# Fitting a nanobody to a polar patch of strands and loops

How does a binder grip a surface that is largely content in water? This site, on a carboxypeptidase regulatory-like domain-containing protein from Filimonas, offers a few hydrophobic side chains among many polar and charged ones. Covering a polar group costs it its water, so the binder must supply a partner in return.

Target sequence: MIMSITDSYRFVPYTIKGSVVAASDQRPLEKVYVSAVMGEEEALTDKNGNFELHTWQHLPITVQVVHADFVSEKVVLTDVSEKQVFRLRKK

Starting nanobody: EVQLLESGGGLVQPGGSLRLSCAASGRPLRIFNTAWFRQAPGKERELVSEIQSNNSIKYADSVKGRFTISRDNSKNTLYLQMNSLKPEDTAVYYCNASFWGDGSVEVYWGQGTLVTVSS

Here is the predicted structure of the unmutated complex.
Amino acid sequence: MIMSITDSYRFVPYTIKGSVVAASDQRPLEKVYVSAVMGEEEALTDKNGNFELHTWQHLPITVQVVHADFVSEKVVLTDVSEKQVFRLRKK
Amino acid sequence: EVQLLESGGGLVQPGGSLRLSCAASGRPLRIFNTAWFRQAPGKERELVSEIQSNNSIKYADSVKGRFTISRDNSKNTLYLQMNSLKPEDTAVYYCNASFWGDGSVEVYWGQGTLVTVSS
């Protein structure tokens, strides 16, 4: 069995940093779930809408972004070296 | 504090072009997530294009290939070149500068500039 050498030799998880904001006004959304692996690799946004998520998943990474009052989004990330901005639309 | 002033809107025929400008004062735009939004009558405001603080550029699908966003940091000005305009591009266009820091949030909007695409 041959795995990607780059992904197989990673000694720390990827860190995905970002903000979740309302699409209509760009204001931050608190208490948004951001997950790469439900129940294991997840984070919750703070009062400024910021999150930090750690994942062992291989790129591309699918991140689910969920809040009870907003339409859930799935975002496929091909690069995680930069801060992310996720936008949710109100239900 | 940042003040944003849009200009360059007007009436054009379908297929025409306009260039919007957003002059900023107070703080350098390069530290912000900078964007153009638009709001058509009876619709919600939507993202048109953005230059993120990491210089990544994104476009709404409806404008890809027709619109080009740019920023001149020496003039502290954000631009939107709009080509091949269609009636559905008619809207008030707003400049936005946003910073979502760990200790602070800053969101600034301009007053808007009207673009009308009509025969």

Residues are numbered sequentially along each chain, without an antibody numbering scheme. All structures and binding effects here are model predictions, and none is an experimental finding.

The nanobody's CDR3 loop starts out lying across the target's Val21, Gln26, Pro28 and Asn48, while CDR2 reaches the target's Glu82 and Arg87. Each trial is compared with the working design, the best so far. Swaps are always in the binder.

## Trial 1

Problem: Ser104 in CDR3 only grazes the target's Asn48. What does S104G do?

Solution: Predicted binding is improved, and this becomes the working design. Gly104 still grazes Asn48, but the binder's framework Arg45 gains a hydrogen bond to the target's Ser24 backbone. Glycine's flexibility may let the loop settle more comfortably.

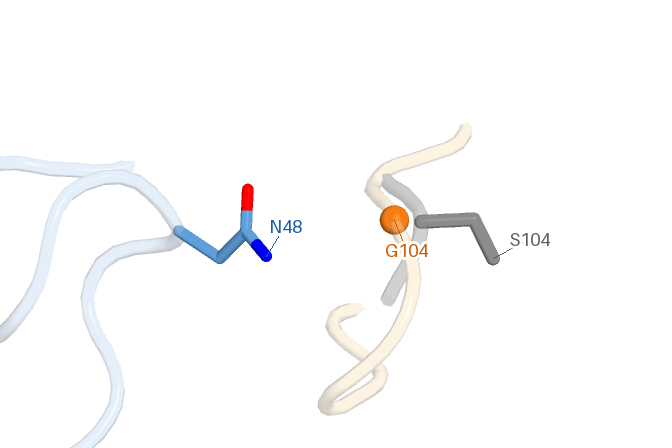
S104G near the target's Asn48, with the old side chain gray, the new one orange and target residues blue. Each close-up shows one of several predicted models, with close polar atoms joined by dashes; the text counts only contacts that most of the models share.

## Trial 2

Problem: Ser98 in CDR3 lightly contacts the target's Gln26. How does the aromatic ring of S98F fare?

Solution: The predicted effect is strongly negative, so serine stays. The complex can no longer be modelled reliably; perhaps the ring crowds Gln26.

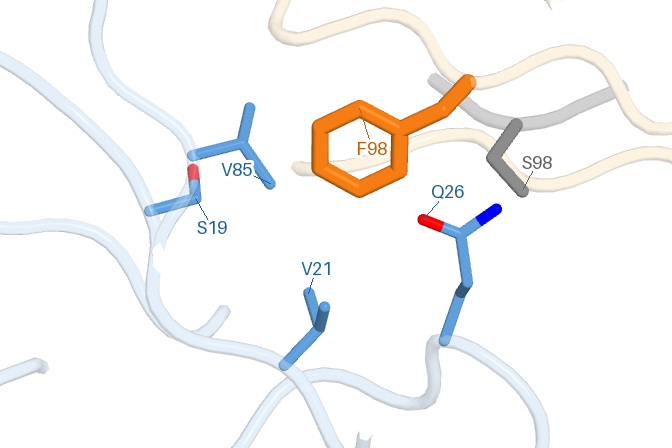
S98F with the target's Ser19, Val21, Gln26 and Val85.

## Trial 3

Problem: The backbone of Gly101 in CDR3 hydrogen-bonds to the target's Asn50. What follows from G101N?

Solution: Predicted binding is reduced, and glycine is kept. The hydrogen bond survives, so contacts do not explain the loss. The loop may prefer a backbone shape that comes most easily to glycine.

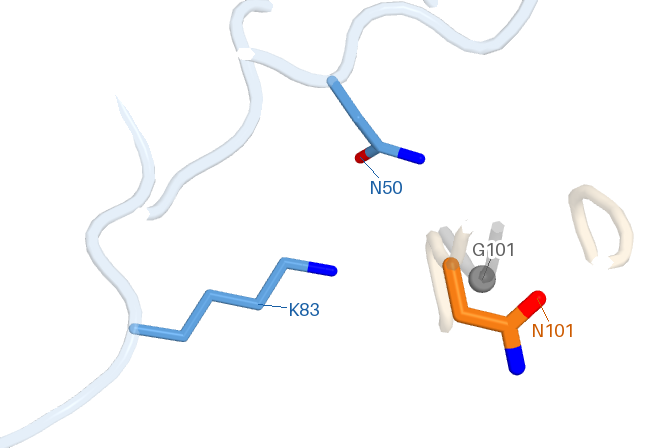
G101N with the target's Asn50 and Lys83.

## Trial 4

Problem: Back at Ser98, which brushes the target's Gln26, what about the polar swap S98N?

Solution: It is predicted to impair binding severely and is dropped. No dependable binding arrangement emerges. Since an amide and a ring both fare badly, size is the likelier obstacle than polarity.

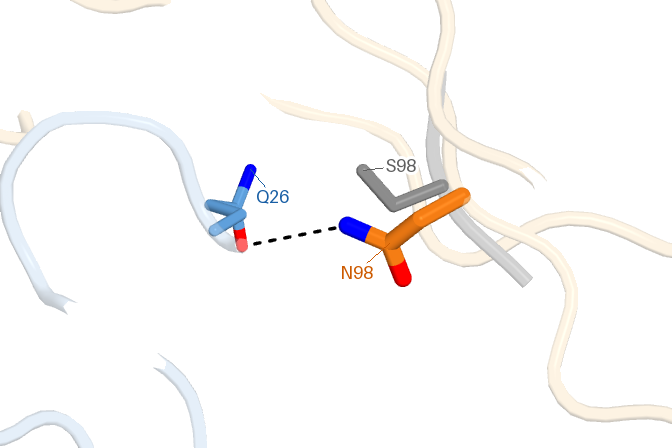
S98N beside the target's Gln26.

## Trial 5

Problem: Ala35 in CDR1 grazes the target's Gln26, Asn96 in CDR3 hydrogen-bonds to it, and Gly101 bonds through its backbone to the target's Asn50. What do A35I, N96V and G101R do together?

Solution: Predicted binding is greatly reduced, and none is kept. The binder's placement becomes uncertain. Valine cannot replace asparagine's side-chain hydrogen bond, and the other swaps add bulk, but their effects cannot be separated.

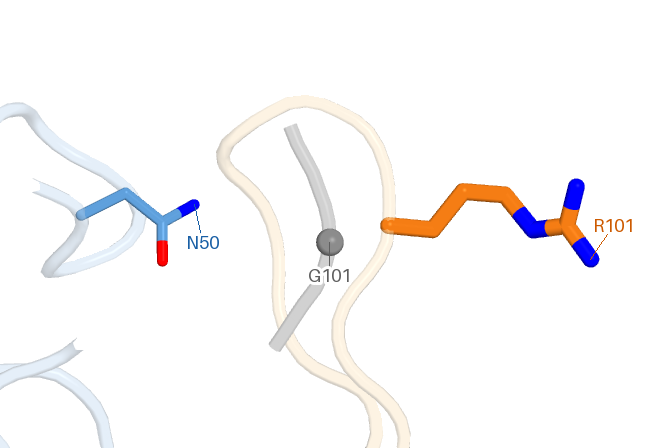
G101R near the target's Asn50, with the variant laid onto the earlier design's pose.

## Trial 6

Problem: The binder's Glu50 in CDR2 forms a salt bridge with the target's Arg87. Asn96 hydrogen-bonds to the target's Gln26, and Gly103 skims its Asn48. What comes of E50R, N96G and G103T?

Solution: The predicted effect is sharply negative, with no trustworthy model of the complex, and the set is discarded. Facing arginine with arginine could turn attraction into repulsion, though either other swap might also contribute.

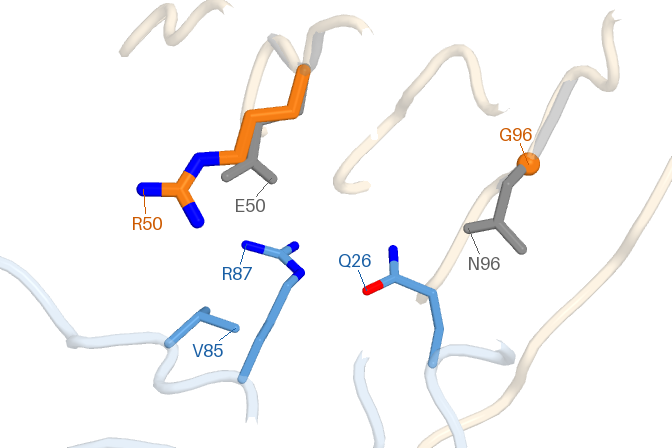
E50R and N96G with the target's Gln26, Val85 and Arg87, the variant laid onto the earlier design's pose.

## Trial 7

Problem: Gly104 makes only glancing contact with the target's Asn48. What happens with G104L?

Solution: Predicted binding is reduced, so Gly104 remains. The variant's position on the target is unclear. Leucine may restrict the loop, and it offers a polar neighbor no hydrogen-bonding side chain.

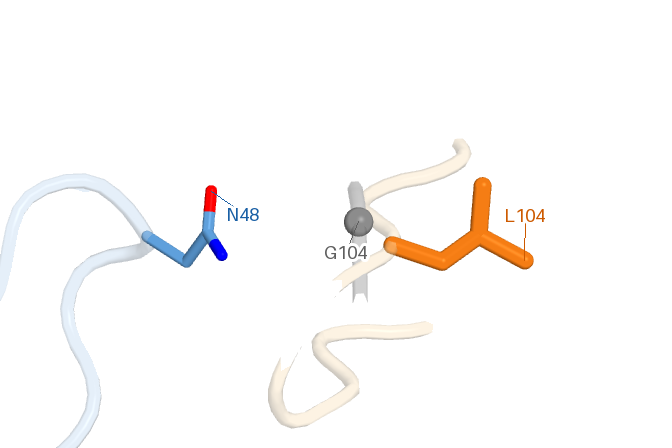
G104L near the target's Asn48.

## Trial 8

Problem: Asn54 in CDR2 hydrogen-bonds to the target's Glu82. In CDR3, the Asp102 backbone bonds to the target's Asn48, and Val105 rests against its Pro28 and Asn48. How do N54S, D102S and V105E fare together?

Solution: They are predicted to impair binding greatly, and the working design stands. No reliable complex is found. Pressing a charge against Pro28 could be costly, but this trial isolates no single swap.

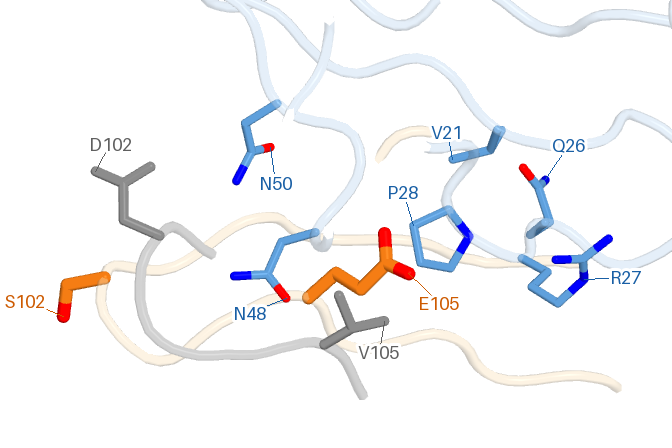
V105E and D102S with target residues including Pro28, Asn48 and Asn50.

## Trial 9

Problem: Gly101 holds the target's Asn50 by a backbone hydrogen bond. What does G101I do?

Solution: Predicted binding is much reduced, and the swap is dropped. The binder finds no convincing placement. Branched isoleucine restricts the backbone more than asparagine, fitting the idea that this position needs glycine's freedom.

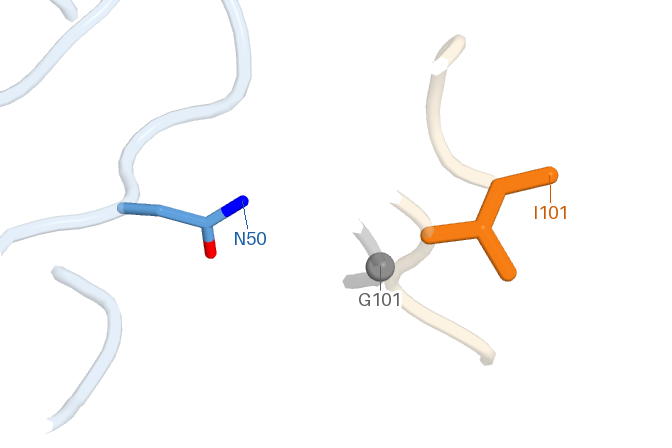
G101I beside the target's Asn50.

## Trial 10

Problem: Asn54 hydrogen-bonds to the target's Glu82. What is the effect of N54S alone?

Solution: The predicted effect is positive, and Ser54 joins the working design. It keeps the hydrogen bond and also nestles against Glu82, so a compact hydroxyl seems to suit this carboxylate. The loss in trial 8 therefore probably involved the other swaps.

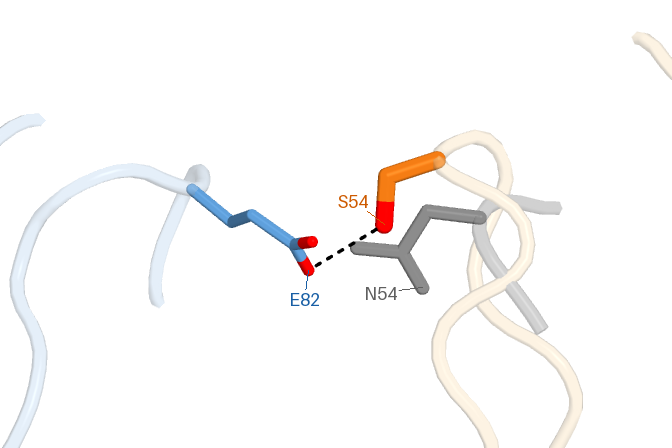
N54S beside the target's Glu82.

## Trial 11

Problem: Gly104 just reaches the target's Asn48. How does G104N compare?

Solution: It is predicted to impair binding and is set aside. Asn104 makes no consistent contact with the target. Serine, leucine and asparagine all trail glycine, suggesting that this position serves loop shape.

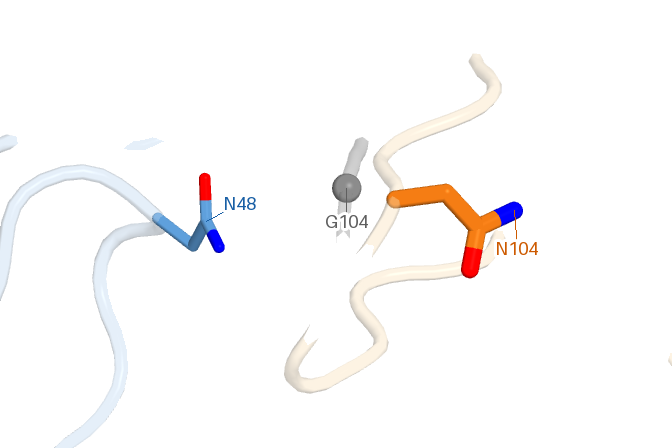
G104N near the target's Asn48.

## Trial 12

Problem: Val107 in CDR3 lies against the target's Gln26 and Arg27. What does V107Q bring?

Solution: Predicted binding is essentially unchanged, and valine stays. Gln107 hydrogen-bonds to the target backbone at Asp25 and Gln26, apparently an even trade for the lost packing.

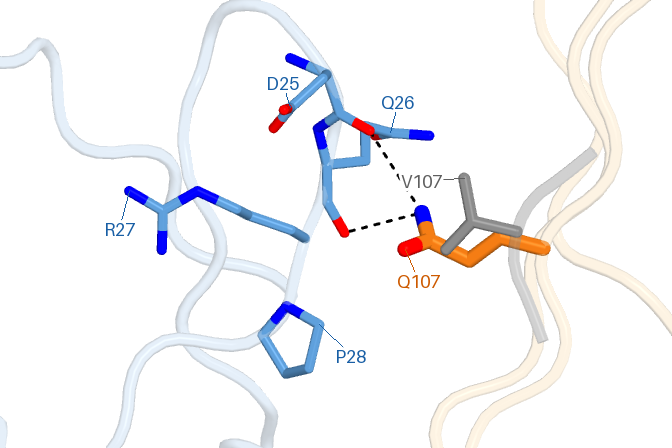
V107Q with the target's Asp25, Gln26, Arg27 and Pro28.

## Trial 13

Problem: Val105 leans on the target's Pro28 and Asn48. What follows from V105P?

Solution: The predicted effect is strongly negative, so Val105 is retained. Proline still meets Pro28 but loses Asn48. Its ring also constrains the backbone and removes an amide hydrogen, which may distort the loop.

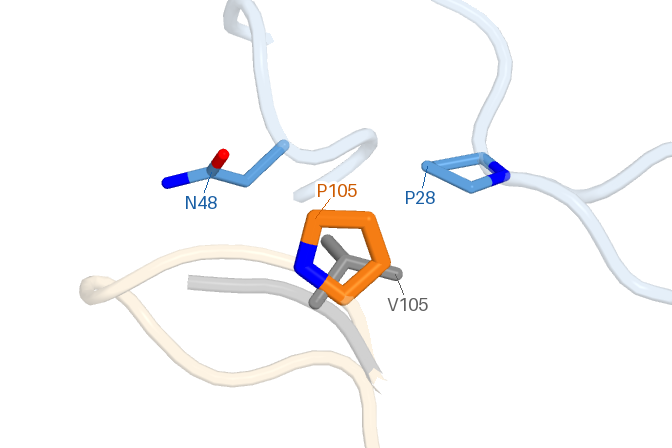
V105P with the target's Pro28 and Asn48.

## Trial 14

Problem: Trp100 in CDR3 covers the target's Ser19, Val21, Gln26, Pro28 and Val85. It hydrogen-bonds to the Gln26 backbone, while its own backbone bonds to the target's Asn50 and Lys83. What does W100F do?

Solution: Predicted binding is greatly reduced, and tryptophan stays. Phe100 keeps Ser19, Val21, Val85 and Lys83 but loses the rest, and the binder's Val107 also parts from Gln26. The smaller ring lacks tryptophan's NH, and in this setting nothing seems to compensate.

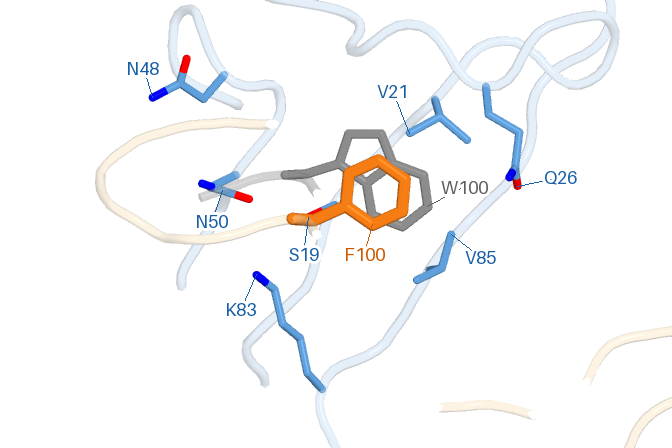
W100F with target residues including Val21, Gln26, Lys83 and Val85.

## Trial 15

Problem: Asp102 bonds through its backbone to the target's Asn48 and sits near a like charge, the target's Asp46. What about D102H?

Solution: Predicted binding is about the same, so Asp102 remains. Histidine keeps the backbone bond and removes the charge pairing, suggesting that any repulsion costs little.

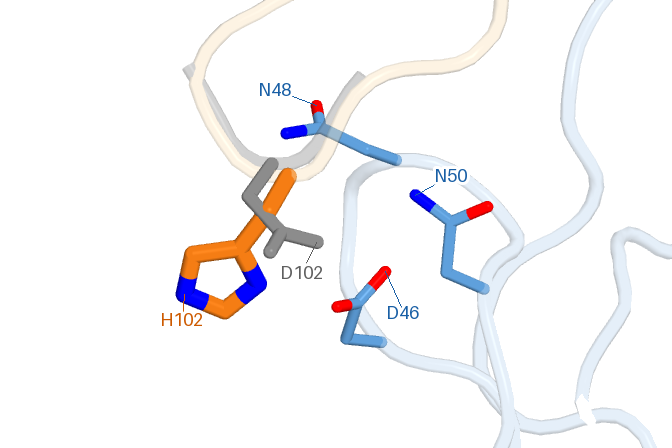
D102H with the target's Asp46, Asn48 and Asn50.

## Trial 16

Problem: Phe99 in CDR3 has no lasting target contact. Trp100 spans the patch around the target's Val21 and Val85 and bonds to its Gln26 backbone, while Val107 touches the target's Gln26 and Arg27. What do F99L, W100F and V107Q do together?

Solution: Predicted binding is improved, and all three enter the working design. Leu99 makes no steady contact. Phe100 rests on Val21 and Val85 and bonds through its backbone to the target's Lys83, while Gln107 hydrogen-bonds to Gln26 and the Asp25 backbone.

Elsewhere, the binder's Arg45 and Leu47 settle against the target's Ser24 and Arg87, respectively. The Asp102 backbone gains a bond to the target's Asn50, and Val105 leaves its Asn48. Gln107 may make up for tryptophan's lost hold on Gln26, but F99L is never tested alone, so the credit belongs to the combination.

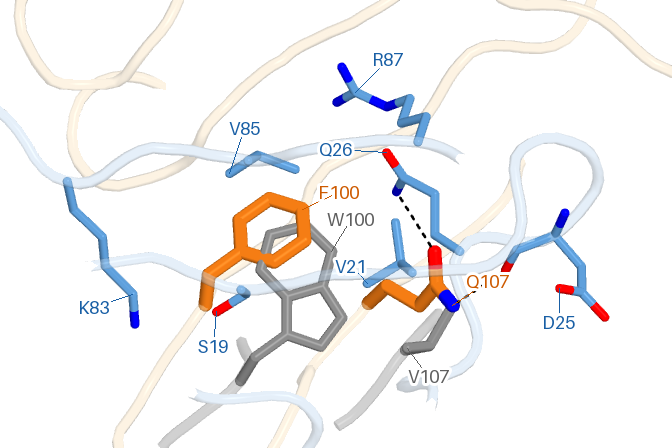
W100F and V107Q with target residues including Val21, Asp25, Gln26 and Val85.

## What this target wants

The best design comes from trial 16 and carries N54S, F99L, W100F, S104G and V107Q. Its predicted binding is greatly improved over the start, and its interface is modelled with confidence.

Final sequence: EVQLLESGGGLVQPGGSLRLSCAASGRPLRIFNTAWFRQAPGKERELVSEIQSSNSIKYADSVKGRFTISRDNSKNTLYLQMNSLKPEDTAVYYCNASLFGDGGVEQYWGQGTLVTVSS

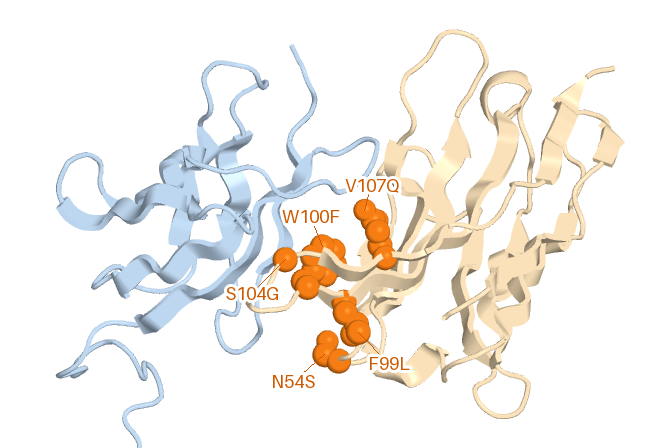
The final complex, with the target pale blue, the binder pale orange and side chains that differ from the start as orange spheres.

The predictions favor surrounding the target's Gln26 with hydrogen-bond partners, here Asn96, a small Ser98 and Gln107, backed by framework Phe37. They favor an aromatic at binder position 100 over the target's Val21 and Val85, with phenylalanine succeeding only alongside Leu99 and Gln107. Val105 supplies a nonpolar contact for the target's Pro28.

In CDR2, the favored design pairs an acidic Glu50 with the target's Arg87 and a compact Ser54 with its Glu82. In CDR3, glycines at 101 and 104 appear to preserve a loop shape whose backbone reaches the target's Asn48 and Asn50.

The predictions discourage larger residues at 98, side chains at 101 or 104, proline at 105 and W100F alone. A positive charge at binder position 50 or a negative one at 105 is also suspect, although each appears only alongside other swaps.